# Side-chain edits in a minibinder against ribosomal protein uL10

Our target was uL10, a protein of the large ribosomal subunit of Francisella tularensis subsp. tularensis. The site was a largely helical surface, with some strand and loop, where hydrophobic side chains lay among charged ones.

Target sequence: MALRIEDKKAIVAEVAEQVSSALSAAVADYRGLTVNEMTSLRKQARESGVYLRVVRNNLARLAIKGTEFECLADALKGPLVLALSKDEPGAAAKLFKNFQKDHNAFEVKNLAMSGELFGPEKLDDFAKLPTREEALATLLNVMQAPVTKFVRTLNEIPSQAVRVFAAVGDSK

Starting binder, 66 residues: SEEVRRLRRMTWESFKRILLIMLRLIMLEKDPGAPNYYEQKRMLQMMLKNEIMIFIDLIDQLERAQ

The binder met this site with two helices, and each mutant was built on the running best and compared with it. All the structures and binding outcomes here were computed rather than measured.

1. We began with p.Leu23His in the binder's first helix, where the leucine had nestled against target Phe118, Asp125, Phe126 and Leu129. Predicted binding, given this edit, dropped. The mutant could not be placed reliably on the target, so there were no new contacts to read, but a polar ring probably suited that mostly oily patch poorly. Leucine stayed.

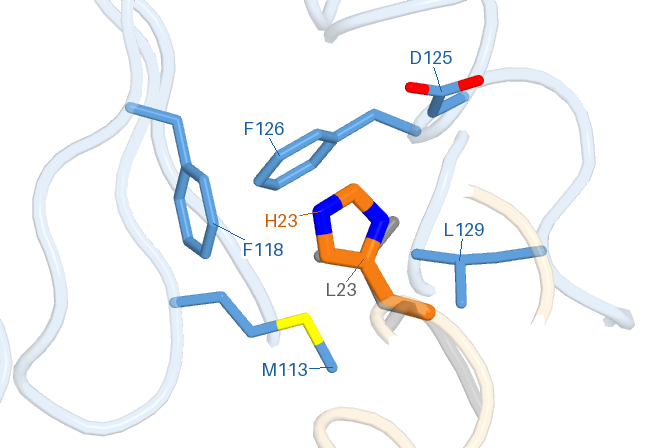
The p.Leu23His mutant laid onto the earlier pose, with the old side chain gray, the new one orange, and target Met113, Phe118, Asp125, Phe126 and Leu129 blue. The close-ups each come from a single predicted structure, whose polar contacts are dashed; the text follows the consensus of the predictions, so the two can differ.

2. On the same helix, p.Phe15Leu replaced a ring that had touched target Arg132, Ala135, Leu136 and Leu139. What happened to modelled binding was that it went down, and the edit was discarded. No trustworthy arrangement of the complex emerged. Since leucine is also hydrophobic, the ring's size or flat shape may have mattered.

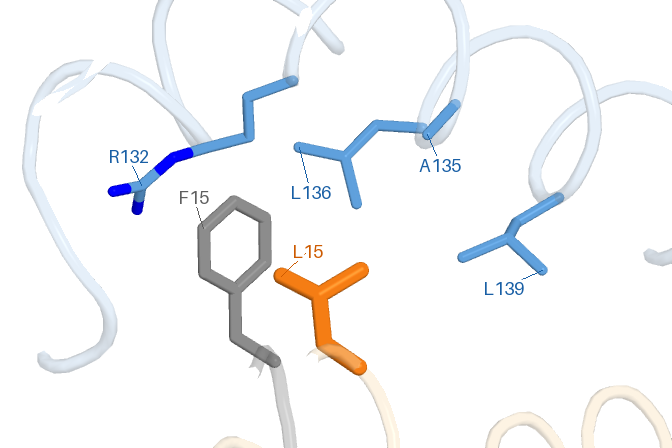
The p.Phe15Leu edit beside target Arg132, Ala135, Leu136 and Leu139.

3. One turn along, p.Leu19Lys changed a residue resting on target Pro89 and Met113. Engineered into the running best, it loosened predicted binding, so leucine was retained. The binder's placement was again uncertain; a likely reason for the loss was the cost of burying a charge against nonpolar residues.

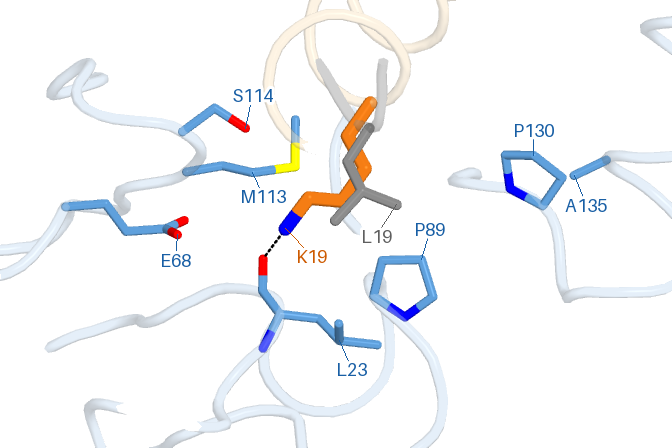
The p.Leu19Lys edit among target residues including Pro89 and Met113.

4. With p.Trp12Val, the first helix gave up a large ring that had lain against target Leu23 and Arg132. This mutant was predicted to perform about on par with the running best and was not kept. Valine found no lasting partner, the binder shifted, and its Phe15 left target Arg132. The tryptophan's contacts were apparently dispensable.

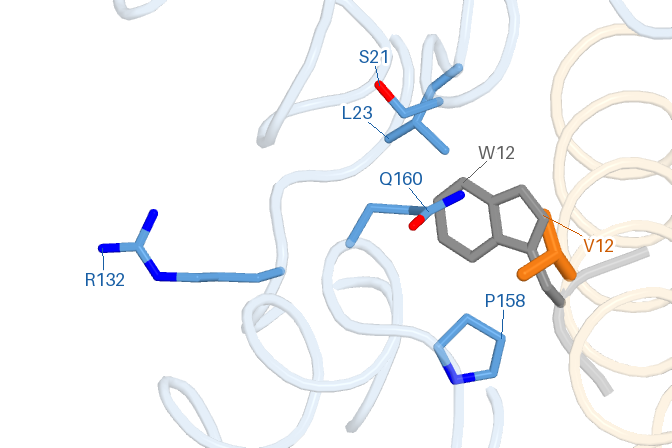
The p.Trp12Val edit with target Ser21, Leu23 and Arg132.

5. Next came a pair, p.Phe15Tyr and p.Leu20Met. The phenylalanine had contacted target Arg132, Ala135, Leu136 and Leu139, and the leucine target Ser114, Glu116 and Phe118. The predicted call was greatly enhanced binding, and both edits were carried forward. In a shifted pose, tyrosine met target Leu23 and methionine met target Met113, Ser114 and Phe118, while binder Lys16 lost a backbone hydrogen bond with target Ser114. A more polar ring and a more flexible chain may have allowed a better fit, but neither edit could be credited alone.

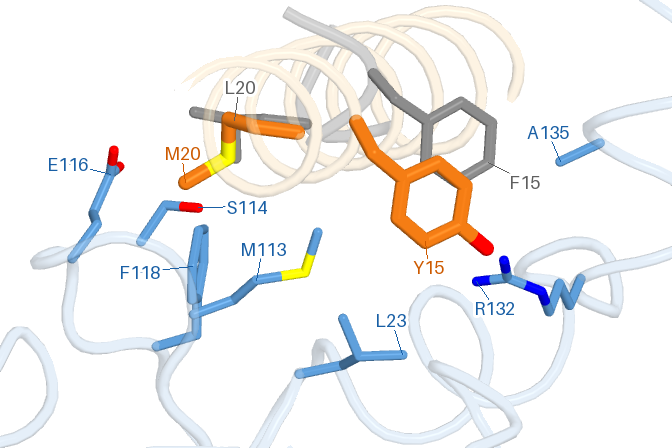
The p.Phe15Tyr and p.Leu20Met edits with target Leu23, Met113, Ser114, Phe118 and Arg132.

6. Another pair joined p.Trp12Arg with p.Met46Arg. The tryptophan had leaned on target Leu23, while the methionine, in the second helix, had no regular partner on the target. What these edits produced was essentially unaltered predicted binding, and neither was adopted. Neither arginine engaged the target consistently, and the binder moved, parting its Lys16 from target Leu23. Both edited positions seemed to contribute little.

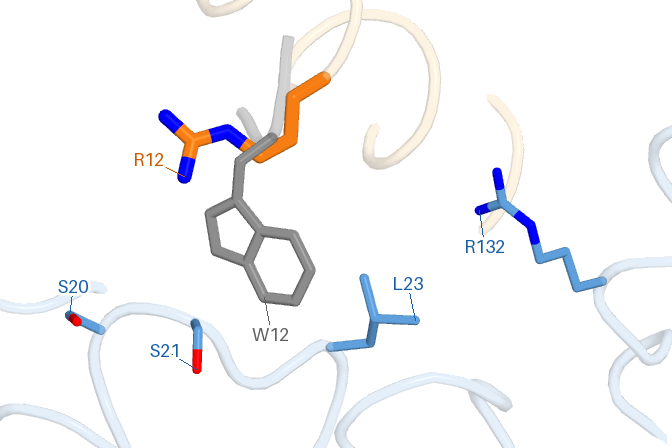
The p.Trp12Arg edit with target Ser20, Ser21, Leu23 and Arg132.

7. Then p.Tyr15Trp enlarged the ring that had been touching target Leu23. Computed binding stayed roughly level, and tyrosine remained. The pose adjusted, bringing tryptophan onto target Ala135 and binder Met53 onto target Met143. The interface could apparently accommodate more than one large aromatic here.

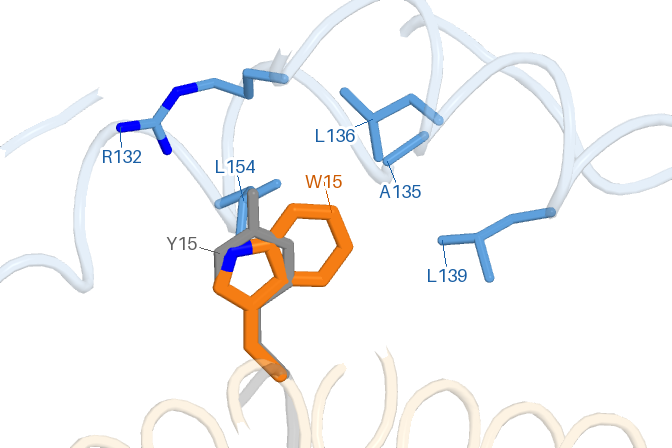
The p.Tyr15Trp edit near target Ala135, Leu136 and Leu139, with the old binder laid onto the new pose.

8. At the far end of the first helix, p.Lys30Ser replaced a lysine that had lain against target Asp125 and formed a salt bridge with it. Predicted binding went up, and this mutant became the running best. Serine made a hydrogen bond to the same aspartate. Exposed salt bridges often yield little net energy, and a short side chain may have satisfied this partner at less cost in lost flexibility.

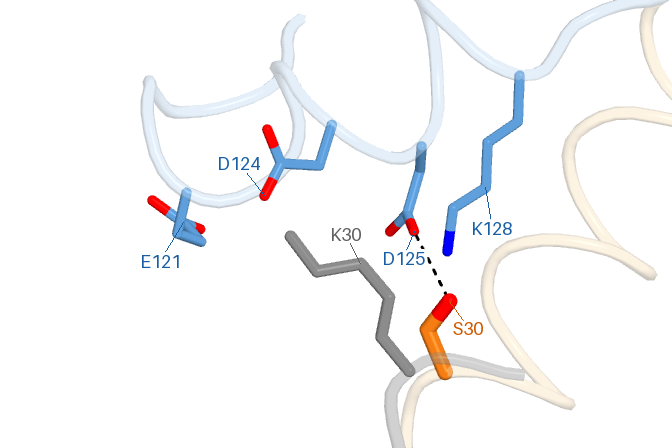
The p.Lys30Ser edit with target Glu121, Asp124, Asp125 and Lys128.

9. With p.Tyr15Glu, an acid took the place of the ring on target Leu23. Introduced into the running best, it loosened modelled binding severely and was rejected. Glutamate formed a salt bridge with target Arg132 and touched target Leu136, but the binder shifted. Despite some new packing elsewhere, binder Trp12 left target Leu23, and binder Lys16 lost its salt bridge to target Glu68. The new charge pair presumably could not repay those losses and the missing ring.

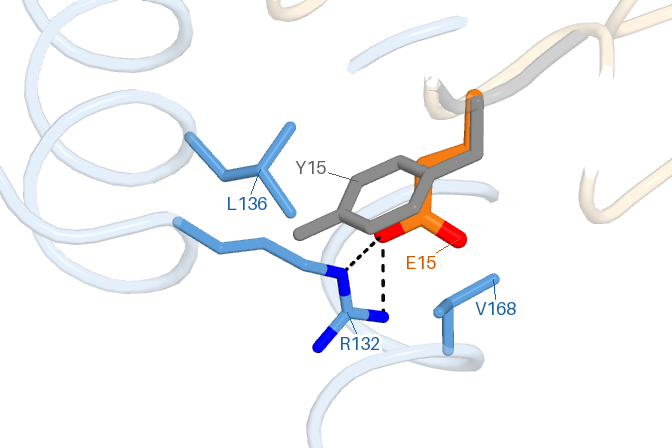
The p.Tyr15Glu edit near target Arg132, Leu136 and Val168, with the old binder laid onto the new pose.

10. Over in the second helix, p.Ile52Ala trimmed a side chain that had pressed on target Leu139. This mutant was predicted to perform better than the running best and took its place. Alanine touched both Leu139 and Met143 of the target; binder Arg8 gained target Val168, and binder Trp12 gained target Val168 and Lys172. Removing bulk probably let the two surfaces settle closer together.

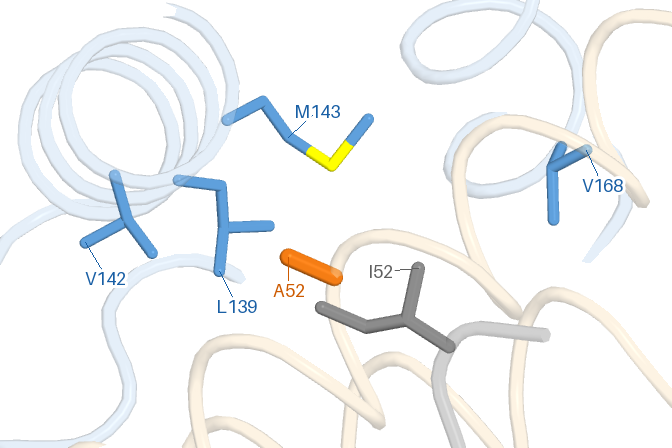
The p.Ile52Ala edit with target Leu139, Val142, Met143 and Val168.

11. We then looked at p.Trp12Arg alone, with the tryptophan by now touching target Leu23, Val168 and Lys172. The predicted call was little change in binding, so tryptophan stayed. Arginine hydrogen-bonded to the backbone of target Ser21, while contacts from other binder residues to target Ala161, Phe165 and Val168 disappeared. As before, the position appeared tolerant.

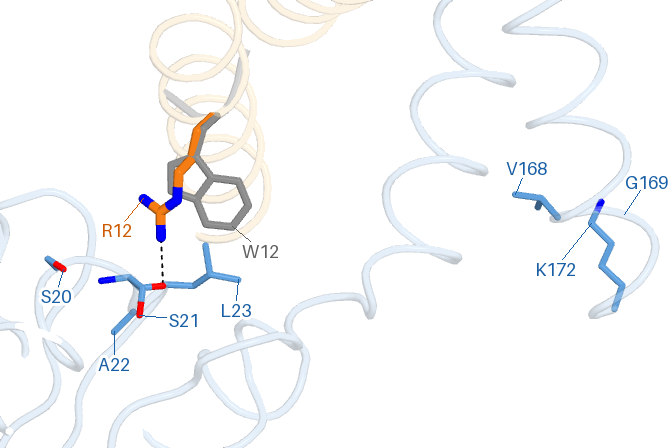
The p.Trp12Arg edit with target Ser21, Leu23, Val168 and Lys172.

12. The pair p.Met27Ile and p.Ala52Gly altered both helices. The methionine had sat against target Phe118, Lys122 and Asp125, and the alanine against target Leu139 and Met143. What they produced was about the same computed binding, and neither was kept. Isoleucine held the same partners, glycine only grazed its neighbours, and contacts with target Ala161, Phe165 and Lys172 were lost elsewhere. Both edits seemed tolerable, although opposing effects could have cancelled.

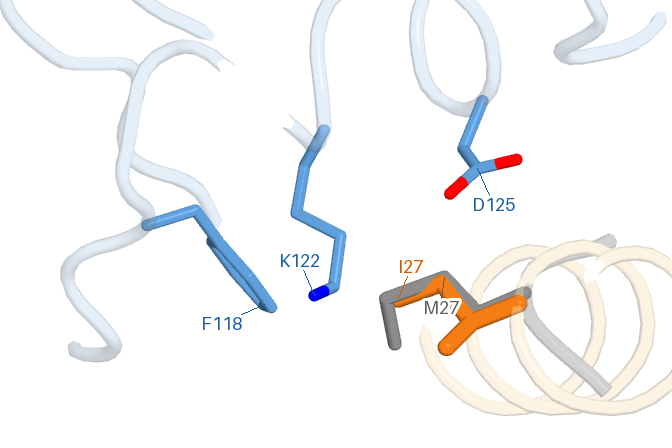
The p.Met27Ile edit with target Phe118, Lys122 and Asp125.

13. Further along the second helix, p.Ile59Val shortened a side chain that had reached target Ala161, Val164 and Phe165. Expected binding, given this edit, stayed about level, and isoleucine was retained. Valine made no persistent contact, and some packing by binder Arg8, Trp12 and Met22 lapsed too, suggesting that these contacts carried little weight.

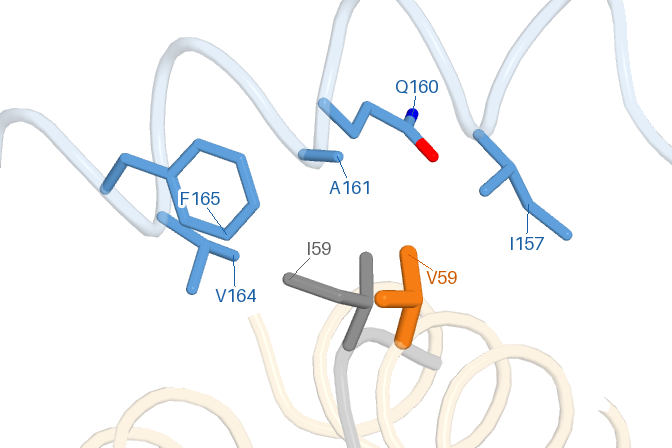
The p.Ile59Val edit with target Ala161, Val164 and Phe165.

14. With p.Ser30Thr, a methyl group was added to the residue hydrogen-bonded to target Asp125. Predicted binding more or less stayed put, so serine remained. Threonine kept the bond and also lay against the aspartate, with some packing gained and lost elsewhere. Either short hydroxyl side chain seemed sufficient.

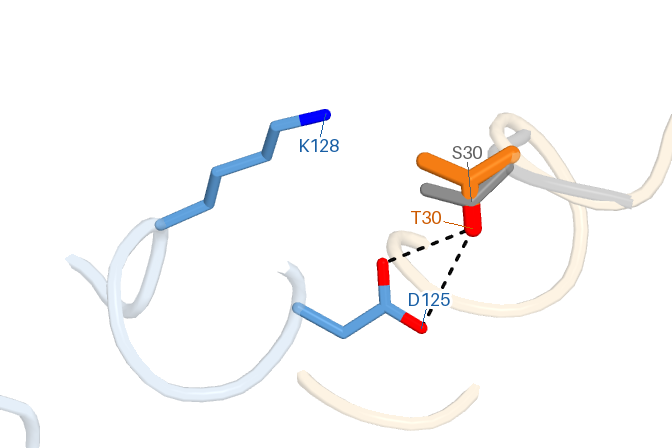
The p.Ser30Thr edit with target Asp125 and Lys128.

15. The edit p.Ile56Val removed a carbon from a second-helix residue touching target Met143. Built into the running best, it roughly preserved modelled binding and was not carried forward. Valine still met target Met143 and added target Ile157, so the smaller branched side chain probably did much the same job.

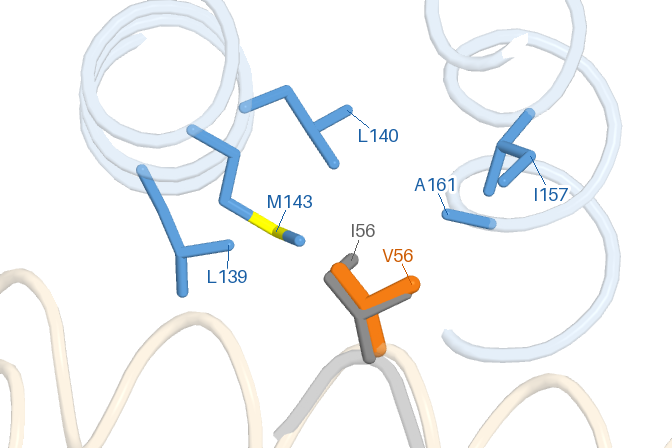
The p.Ile56Val edit with target Leu139, Met143 and Ile157.

16. We returned to p.Tyr15Glu, now that the tyrosine rested on both Leu23 and Phe165 of the target. The mutant was predicted to perform far worse than the running best, and tyrosine stayed. In a different pose, glutamate again paired with target Arg132 and touched target Leu136. Seeing this in two backgrounds strengthened the inference that a salt bridge could not replace aromatic packing here.

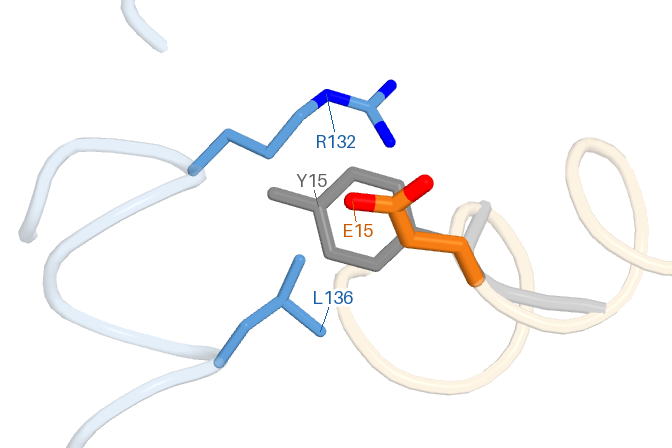
The p.Tyr15Glu edit near target Arg132 and Leu136, with the old binder laid onto the new pose.

The best design overall was mutant 10, which carried p.Phe15Tyr, p.Leu20Met, p.Lys30Ser and p.Ile52Ala and was predicted to bind far better than the start, with a confidently modelled interface.

Its sequence: SEEVRRLRRMTWESYKRILMIMLRLIMLESDPGAPNYYEQKRMLQMMLKNEAMIFIDLIDQLERAQ

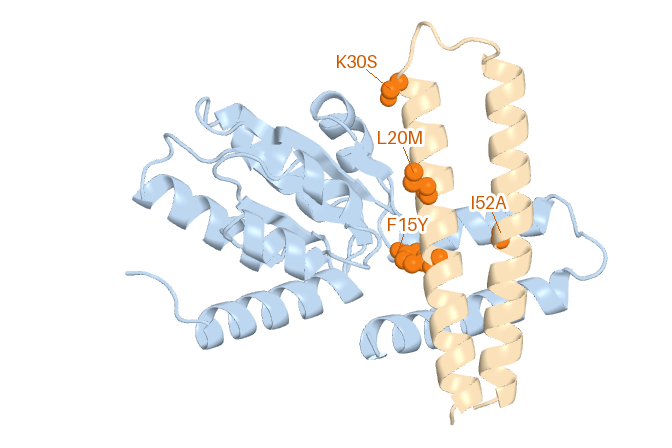
The whole final complex, with the target pale blue, the binder pale orange and side chains that differ from the start as orange spheres.

So what did this target want? The predictions favored a hydrophobic face on the binder's first helix, with a large aromatic, tyrosine or tryptophan, at position 15. They favored leucine at 19, against target Pro89 and Met113, and leucine at 23, against target Phe118, Phe126 and Leu129, though each faced only one alternative. Methionine at binder position 20 belonged to the preferred combination, but its own share was never isolated.

Elsewhere, the predictions favored small side chains: serine or threonine at binder position 30, hydrogen-bonding to target Asp125, and alanine at 52, facing target Leu139 and Met143. Binder positions 12, 56 and 59 tolerated the edits tried, as did 27 and 46 within pairs. What the predictions argued against in the binder was leucine or, especially, glutamate at 15, charged or polar replacements for the leucines at 19 and 23, and the bulk of isoleucine at 52.